Substitutions in a minibinder against a bacterial SCP2 domain-containing protein

The target is a bacterial SCP2 domain-containing protein, with this sequence: MSMAETCEESLKEMHKSFKSEIAGNLNATYLFDVSGPGGGKWTLSINDGKCELKEGVQGTSSVTISISSQDWLAIHKGKLNSQMAFMMGKLRVAGDMGLAMKLQSMFPGPA

The starting minibinder has this sequence: SAEEERLLERLLEELNLEPAENIRRFIRYMRENGDEEERRRGAELVFPVLRRYAEERGSAEALEILEAAERAHRERAAQ

Here is the predicted structure of the unmutated complex.
């Protein structure tokens, strides 16, 4: 059960849910570009089974996820499916689609 | 199936959605990279999205194409 009320809290909870066994030897950098109230930019770096989350743009990203803060929180709370959000245009992916899809499996979130 | 895929593309053309390319990217990804279970689950997500758009448009033709695609999907799954 997630009690996150802000995008920052939500991203930190996502970071804690990281499943290193799914990531394996993946090296990828994700930029989360969150619009709207409480939004901002965050960089999630995955290297050799380790995951780091930093505020702001940190170098060059392999994939950029763009979404509103409201939709991001809805996904985190289980109110909106991320793949449906993508198909509806609420979540935009620039870059590697395979890496974007793998993100969900590496970060299944709170139950 | 090739028939299901052809019908889905025709449906996307009929609807001319702003996010149509995202839907195409999702379908292509699942076809090329998903195992059979993942492709089945992907279809279960795709059909409700397209139905919502077809209903919002009030397009009887889009609904007919959608229903044909759903039927083709069910027939493949039964094999």
């Amino acid at each position: 059960m997630s009690m996150a009320e802000t995008c920052e809290e939500s991203l930190k909870e996502m970071h804690k849910s990281f499943k290193s066994e799914i990531a394996g030897n993946l090296n990828a950098t994700y930029l989360f570009d969150v619009s709207g109230p409480g939004g901002g930019k965050w960089t999630l770096s995955i290297n050799d089974g380790k995951c780091e989350l930093k505020e702001g743009v940190q170098g060059t990203s392999s994939v950029t996820i763009s979404i509103s803060s409201q939709d991001w929180l809805a996904i985190h709370k289980g109110k909106l499916n991320s793949q449906m959000a993508f198909m509806m245009g609420k979540l935009r992916v620039a870059g590697d689609m395979g890496l974007a899809m793998k993100l969900q499996s590496m970060f299944p979130g709170p139950a | 199936s090739a028939e299901e895929e052809r019908l889905l593309e025709r449906l996307l053309e009929e609807l001319n959605l702003e996010p149509a390319e995202n839907i195409r990217r999702f379908i292509r990804y699942m076809r090329e990279n998903g195992d059979e279970e993942e492709r089945r689950r992907g279809a279960e997500l795709v059909f409700p999205v397209l139905r919502r758009y077809a209903e919002e448009r009030g397009s009887a033709e889009a609904l007919e194409i959608l229903e044909a695609a759903e039927r083709a999907h069910r027939e493949r799954a039964a094999q």

All structures and changes in binding described here are predictions, not measurements.

The first variant is R25→K, in helix 2 of the binder. R25 lies against the target's F86 and hydrogen bonds to the backbone of target V93 and G95. Following this substitution, the complex shows greatly impaired predicted binding, and the starting design remains the running best. The variant cannot be placed on the target with confidence. Lysine keeps the charge, so the likely loss is arginine's flat guanidinium group, which can donate hydrogen bonds to several backbone carbonyls at once.

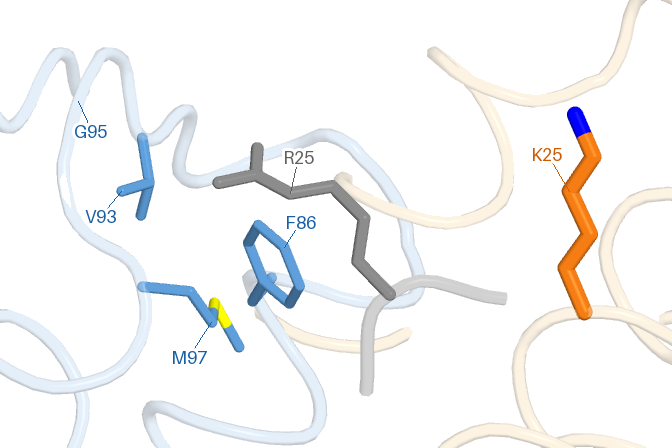
R25→K near target F86, V93 and G95, with the old side chain in gray, the new one in orange and target residues in blue. Here and below, any dashes link polar atoms that lie close in one sampled model; the text follows the consensus of the predictions, so the two can differ.

N22→E, R25→Y and Y29→F come together in helix 2. N22 touches target F86 and hydrogen bonds to its backbone, R25 bonds to the target backbone at V93 and G95, and Y29 rests on target M97, G98 and M101. The computed verdict is strongly detrimental. No reliable binding arrangement emerges. Disturbing both backbone-binding residues is a plausible cause, though the three effects cannot be separated.

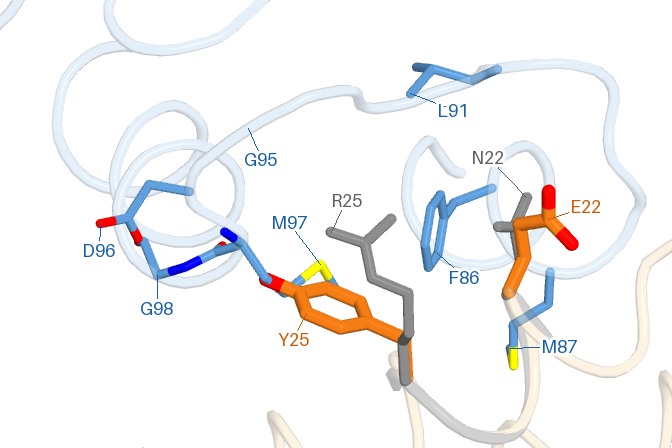
N22→E and R25→Y, laid onto the earlier design's pose near target F86, L91 and G95.

Y29→N changes only the ring that covers target M97, G98 and M101. There is reason to expect that it makes binding weaker, and it is not kept. The variant's position on the target becomes uncertain. Asparagine is short and polar, and probably cannot cover a patch made of two methionines and a glycine.

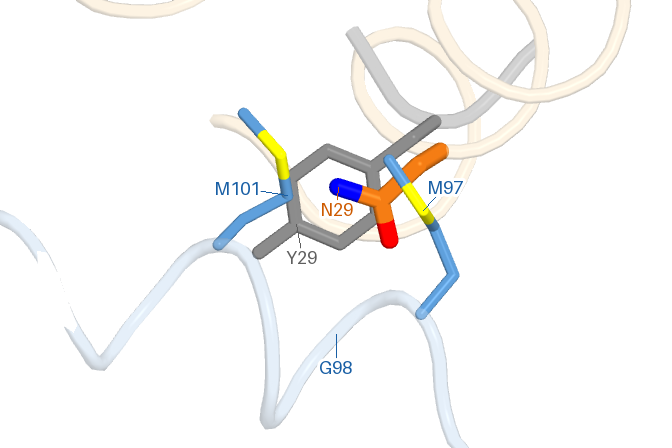
Y29→N beside target M97, G98 and M101.

P48→E replaces a proline in binder helix 3 that has no consistent contact with the target. On the predictions, I'd call it a big winner for binding, and it becomes the running best. E48 now lies against target M84, while binder R25 gives up its hydrogen bond to target G95. Proline lacks the backbone NH that a helix uses for hydrogen bonding, so removing it may steady helix 3. The nonpolar stem of glutamate also offers the methionine some extra surface.

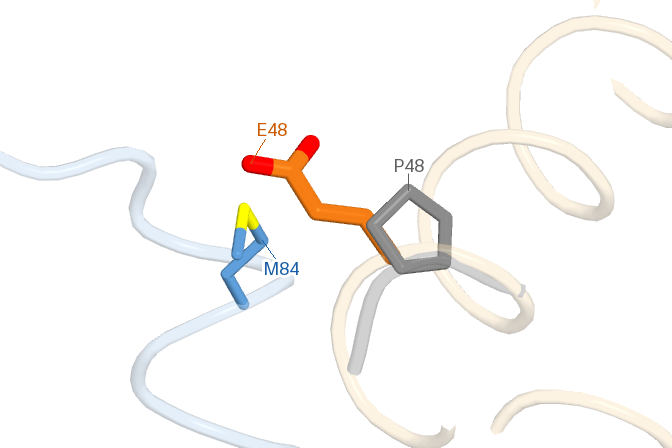
P48→E beside target M84.

On that background, F26→M replaces the helix 2 ring that sits against target Q83, F86 and M87. If we introduce it, we can expect looser binding, so F26 stays. M26 keeps those neighbors and also reaches target M97 and M101, and binder R25 regains its bond to G95. The wider reach does not explain the loss. A rigid, flat ring may simply fill this space better than a flexible chain.

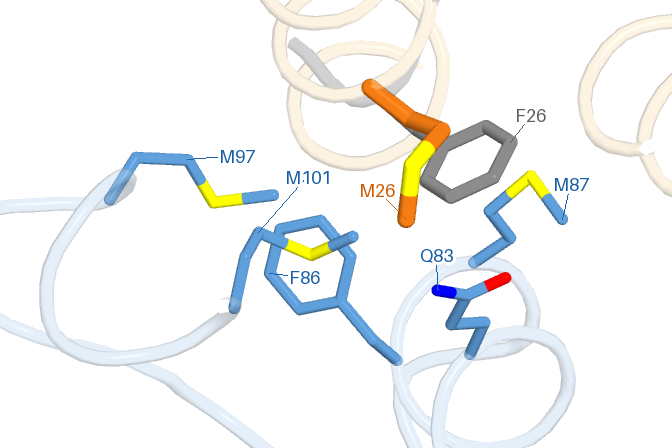
F26→M among target Q83, F86, M87, M97 and M101.

The next variant combines F26→L with V46→F and Y53→E in helix 3. F26 meets target Q83, F86 and M87, V46 also meets M87, and Y53 only grazes target M88. Its predicted affinity is far lower than that of the running best. There is no dependable model of the complex. Losing one ring and adding another around M87 could spoil the fit, but no substitution is isolated.

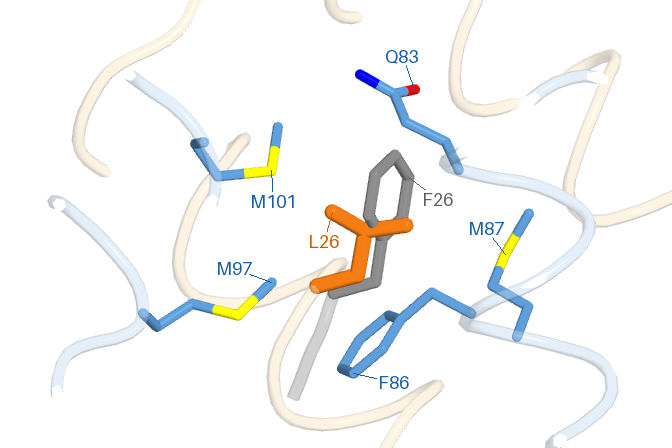
F26→L near target Q83, F86 and M87.

N22→I changes the asparagine that touches target F86 and hydrogen bonds to its backbone. Following this substitution, modelled binding is severely impaired, and N22 is retained. The binder no longer settles into a convincing position. Isoleucine is similar in size, but its side chain cannot form hydrogen bonds, which suggests that the link to the target backbone matters more here than nonpolar surface.

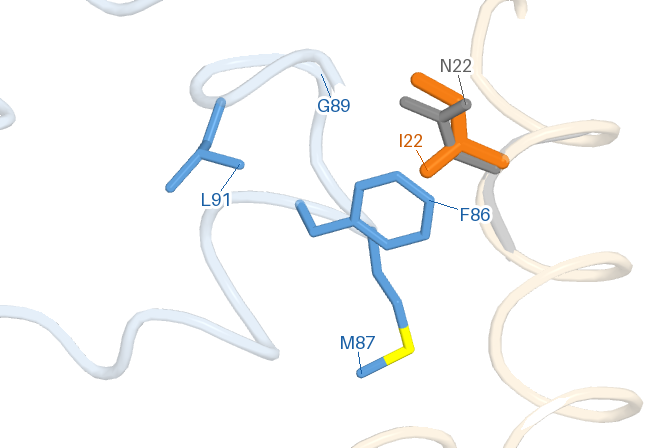
N22→I, laid onto the earlier design's pose near target F86, M87, G89 and L91.

N22→I appears again with P19→I and Y53→D. P19, in the loop before helix 2, rests on target M88, which Y53 just brushes, while N22 bonds to target F86. The predicted verdict is heavily detrimental. Again the placement is unreliable. N22→I does this much on its own, so little can be learned about the other two substitutions, except that they do not rescue it.

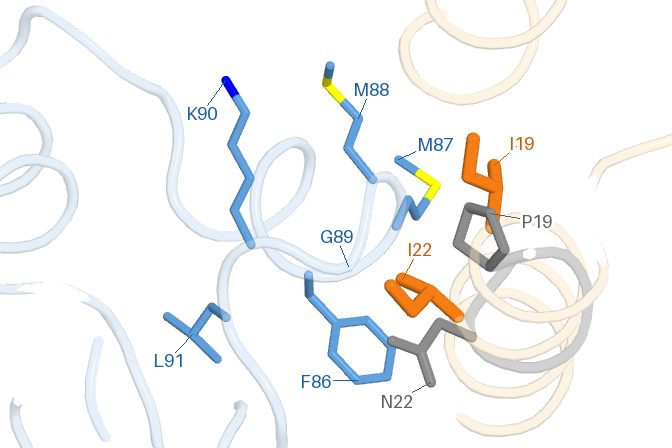
N22→I and P19→I, laid onto the earlier design's pose near target F86, M87 and M88.

Y53→I, by itself, tests the tyrosine that lightly touches target M88. There is reason to expect weaker binding, and the running best stands. I53 makes no lasting contact with the target. So faint a contact hardly accounts for the loss, and the tyrosine may also support the binder's own fold.

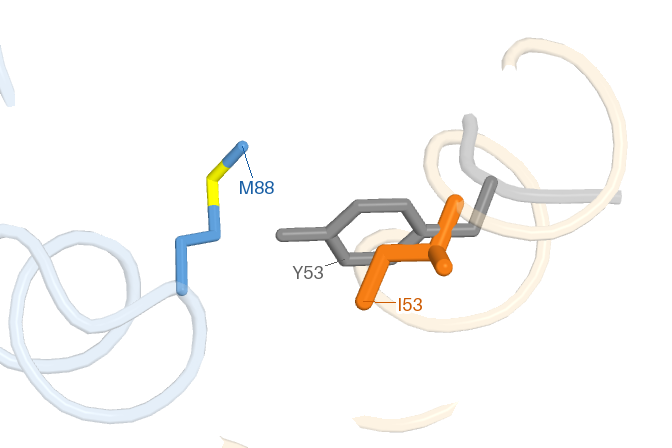
Y53→I near target M88.

N22→R puts a long, positively charged side chain in place of the amide bonded to target F86. I'd call it a predicted loser for binding, and it is dropped. R22 hydrogen bonds to the backbone of target F86 and M87 and touches G89, but comes close to the target's R92. Elsewhere, binder R25 gains contact with M97 and P19 leaves M88. Keeping a backbone bond may be why arginine fares less badly than isoleucine, while charge repulsion and the lost P19 contact may explain why it trails asparagine.

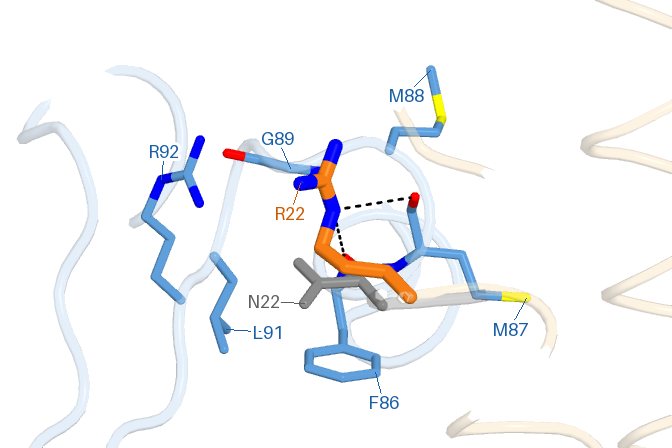
N22→R near target F86, M87, G89 and R92.

N22→D, I23→Q and Y53→F follow as a set. N22 bonds to target F86, its helix 2 neighbor I23 lies on M87, and Y53 skims M88. If we introduce all three, the prediction is much looser binding, so none is carried forward. D22 forms a salt bridge with target R92 and a hydrogen bond to the V93 backbone, Q23 bonds to the backbone of F86 and M87, and F53 has no regular contact. Binder R25 and F26 both gain M97, and R25 recovers G95, but P19 loses M88, R25 loses F86 and F26 loses Q83. The binder appears to shift, and the new polar bonds probably do not repay the disrupted packing.

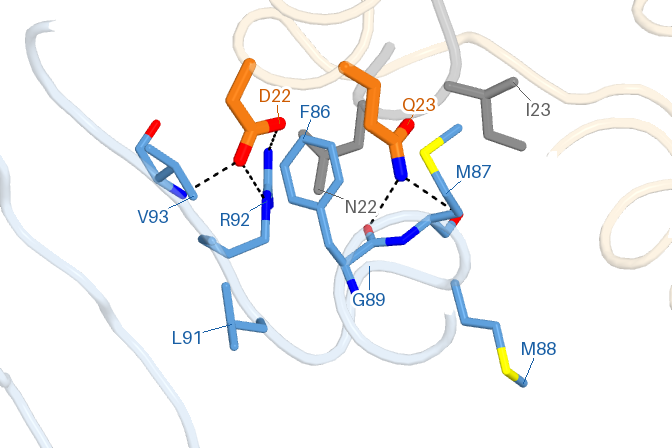
N22→D and I23→Q near target F86, M87, R92 and V93, with the old binder laid onto the new pose.

I23→V, R25→Q and F26→R all fall in helix 2. I23 meets target M87, R25 touches F86 and bonds to V93, and F26 sits against Q83, F86 and M87. This variant's computed affinity is far below that of the running best. V23 still meets M87, but Q25 has no backbone bond and only glancing contact with F86 and M97. R26 hydrogen bonds to Q83 and touches M87 and M101 but not F86, and binder Y29 loses M97. The missing bond and a charge among methionines are both plausible causes.

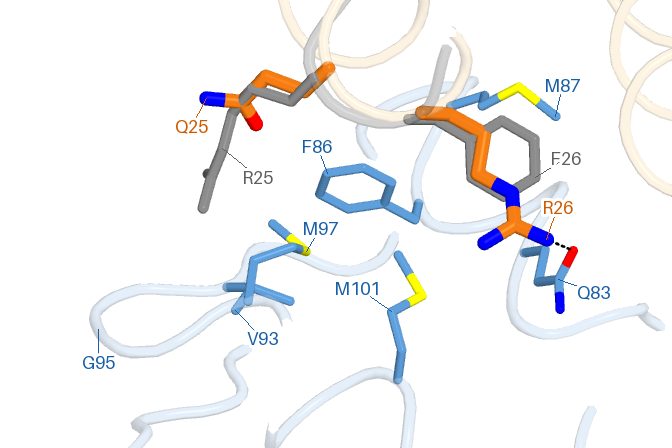
F26→R and R25→Q near target Q83, F86, M87, V93 and M101.

In helix 3, E48→M, R52→W and Y53→I are made together. E48 lies on target M84, R52 barely reaches it, and Y53 barely reaches M88. Following these substitutions, the complex shows sharply impaired predicted binding, and the running best is unchanged. M48 keeps the M84 contact, W52 rests on M88, and I53 stays clear of the target. Y53→I is already unfavorable alone. The larger loss here suggests a further cost from the other two, though the contacts do not show why.

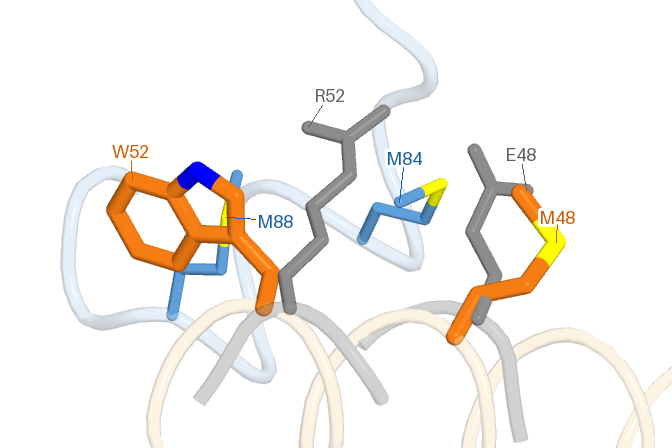
E48→M and R52→W beside target M84 and M88.

L45→F enlarges the helix 3 residue that meets target Q83 and M84. The modelled verdict is strongly detrimental, and leucine stays. F45 keeps both contacts and adds target N81, while binder R25 regains its bond to G95. No lost contact explains the result. The ring may be too bulky for the space between helix 3 and the target helix.

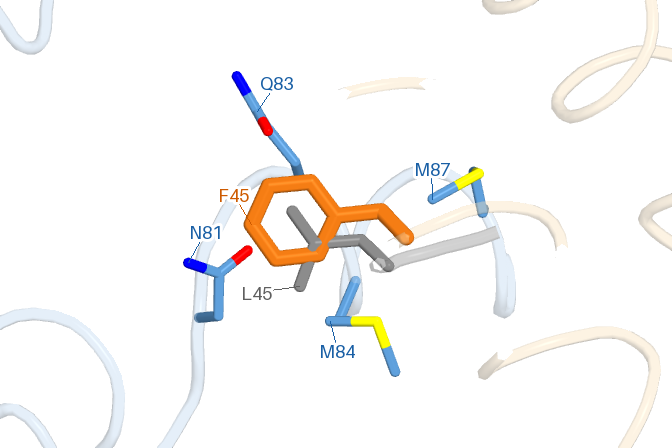
L45→F near target N81, Q83 and M84.

V49→F makes a similar enlargement one turn along, where valine in the running best touches target M84, M87 and M88. There is reason to expect much weaker binding, so valine stays too. F49 touches the same methionines, but binder V46 loses M87 and E48 loses M84. The ring probably acts as a wedge that holds its neighbors off the target.

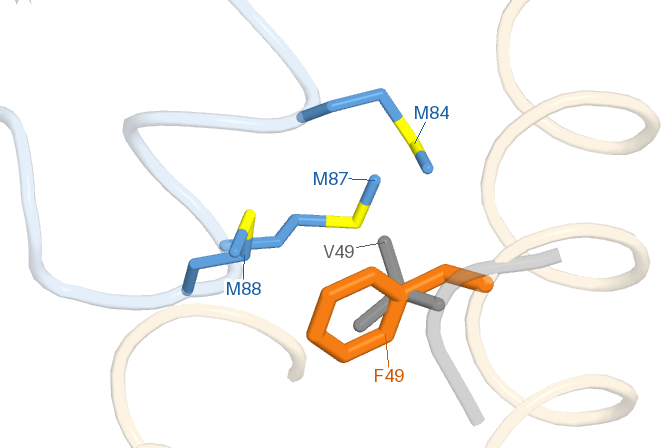
V49→F against target M84, M87 and M88.

N22→A, F26→Q and Y29→H alter successive turns of helix 2. These positions supply the bond to target F86, the ring against Q83, F86 and M87, and the cover over M97, G98 and M101. I'd call the set a heavy loser in predicted binding. It yields no trustworthy complex, plausibly because a hydrogen bond and much nonpolar surface disappear together.

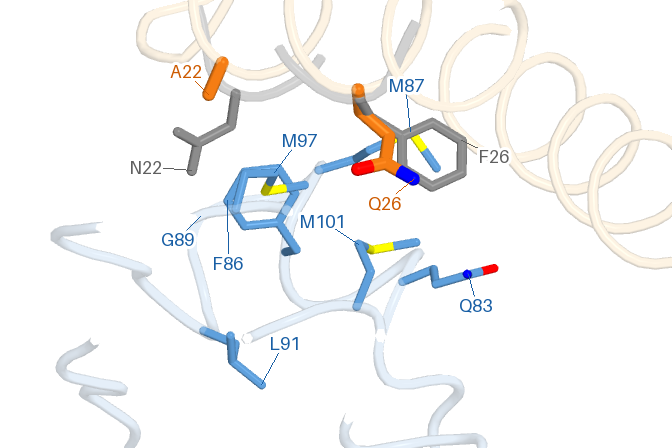
F26→Q and N22→A, laid onto the earlier design's pose near target Q83, F86 and M87.

E48→K reverses the charge of the side chain lying on target M84. If we introduce it, we can expect roughly steady binding, and the running best keeps E48. K48 makes the same contact. Charge therefore seems unimportant here, and the gain from P48→E more likely comes from removing proline, from a long stem against M84, or from both.

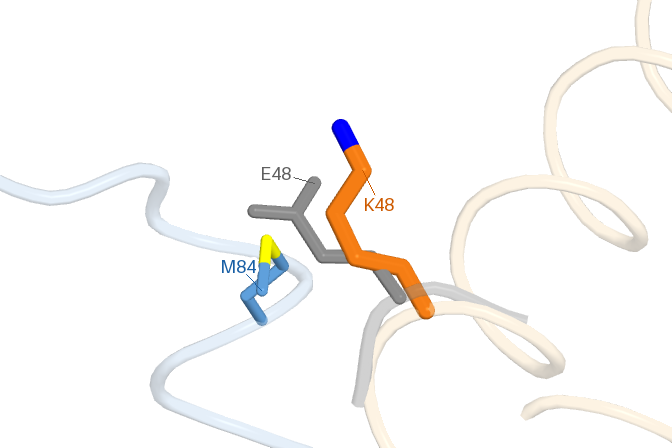
E48→K beside target M84.

A2→S in helix 1 is combined with F47→I and R52→E in helix 3. Neither A2 nor F47 has a consistent target contact, and R52 only grazes target M84. The variant's predicted affinity is higher than that of the running best, and all three substitutions are carried forward. S2 and I47 remain off the interface, and E52 brushes M88 instead of M84. These contacts do not explain the gain. An effect on the binder's own packing or charge is possible, but no single substitution can be credited.

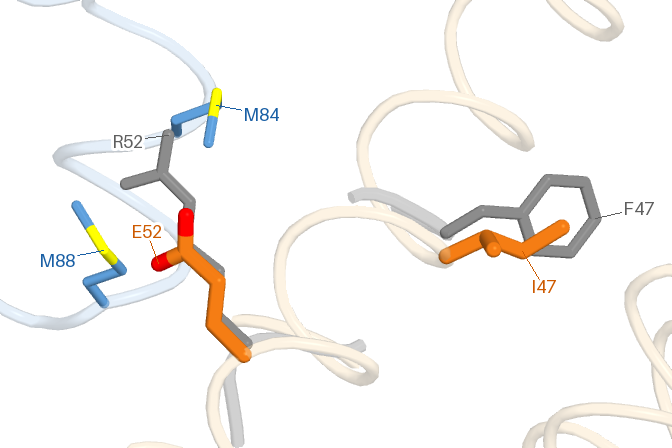
R52→E and F47→I, with target M84 and M88.

That variant is the best design overall. It carries A2→S, F47→I, P48→E and R52→E, has a confidently modelled interface, and is predicted to bind far better than the start. Its sequence is: SSEEERLLERLLEELNLEPAENIRRFIRYMRENGDEEERRRGAELVIEVLREYAEERGSAEALEILEAAERAHRERAAQ

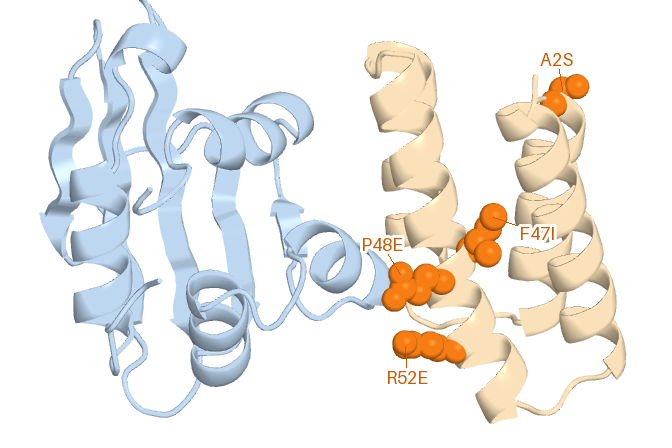
The final complex, with the target in pale blue, the binder in pale orange and the side chains that differ from the start as orange spheres.

The predictions favor a binder that covers the target's methionine-rich surface closely and hydrogen bonds to the exposed backbone beside it. In binder helix 2, they favor asparagine at 22 for the F86 backbone and arginine at 25 for the V93 backbone, where even lysine falls short. They favor aromatic rings at 26, against Q83, F86 and M87, and at 29, over M97, G98 and M101. Binder P19 on M88 and I23 on M87 complete this side, although neither is tested alone.

In helix 3, the predictions favor compact aliphatic residues at 45 and 49, alongside V46, facing target Q83, M84, M87 and M88. Position 48 suits a long, helix-friendly side chain of either charge, and Y53 is worth keeping despite its faint contact. They disfavor proline at 48, phenylalanine at 45 or 49, and isoleucine or arginine at 22, the arginine possibly because of target R92. Extra contacts alone are a poor guide, since several variants gain them and are still predicted to bind worse.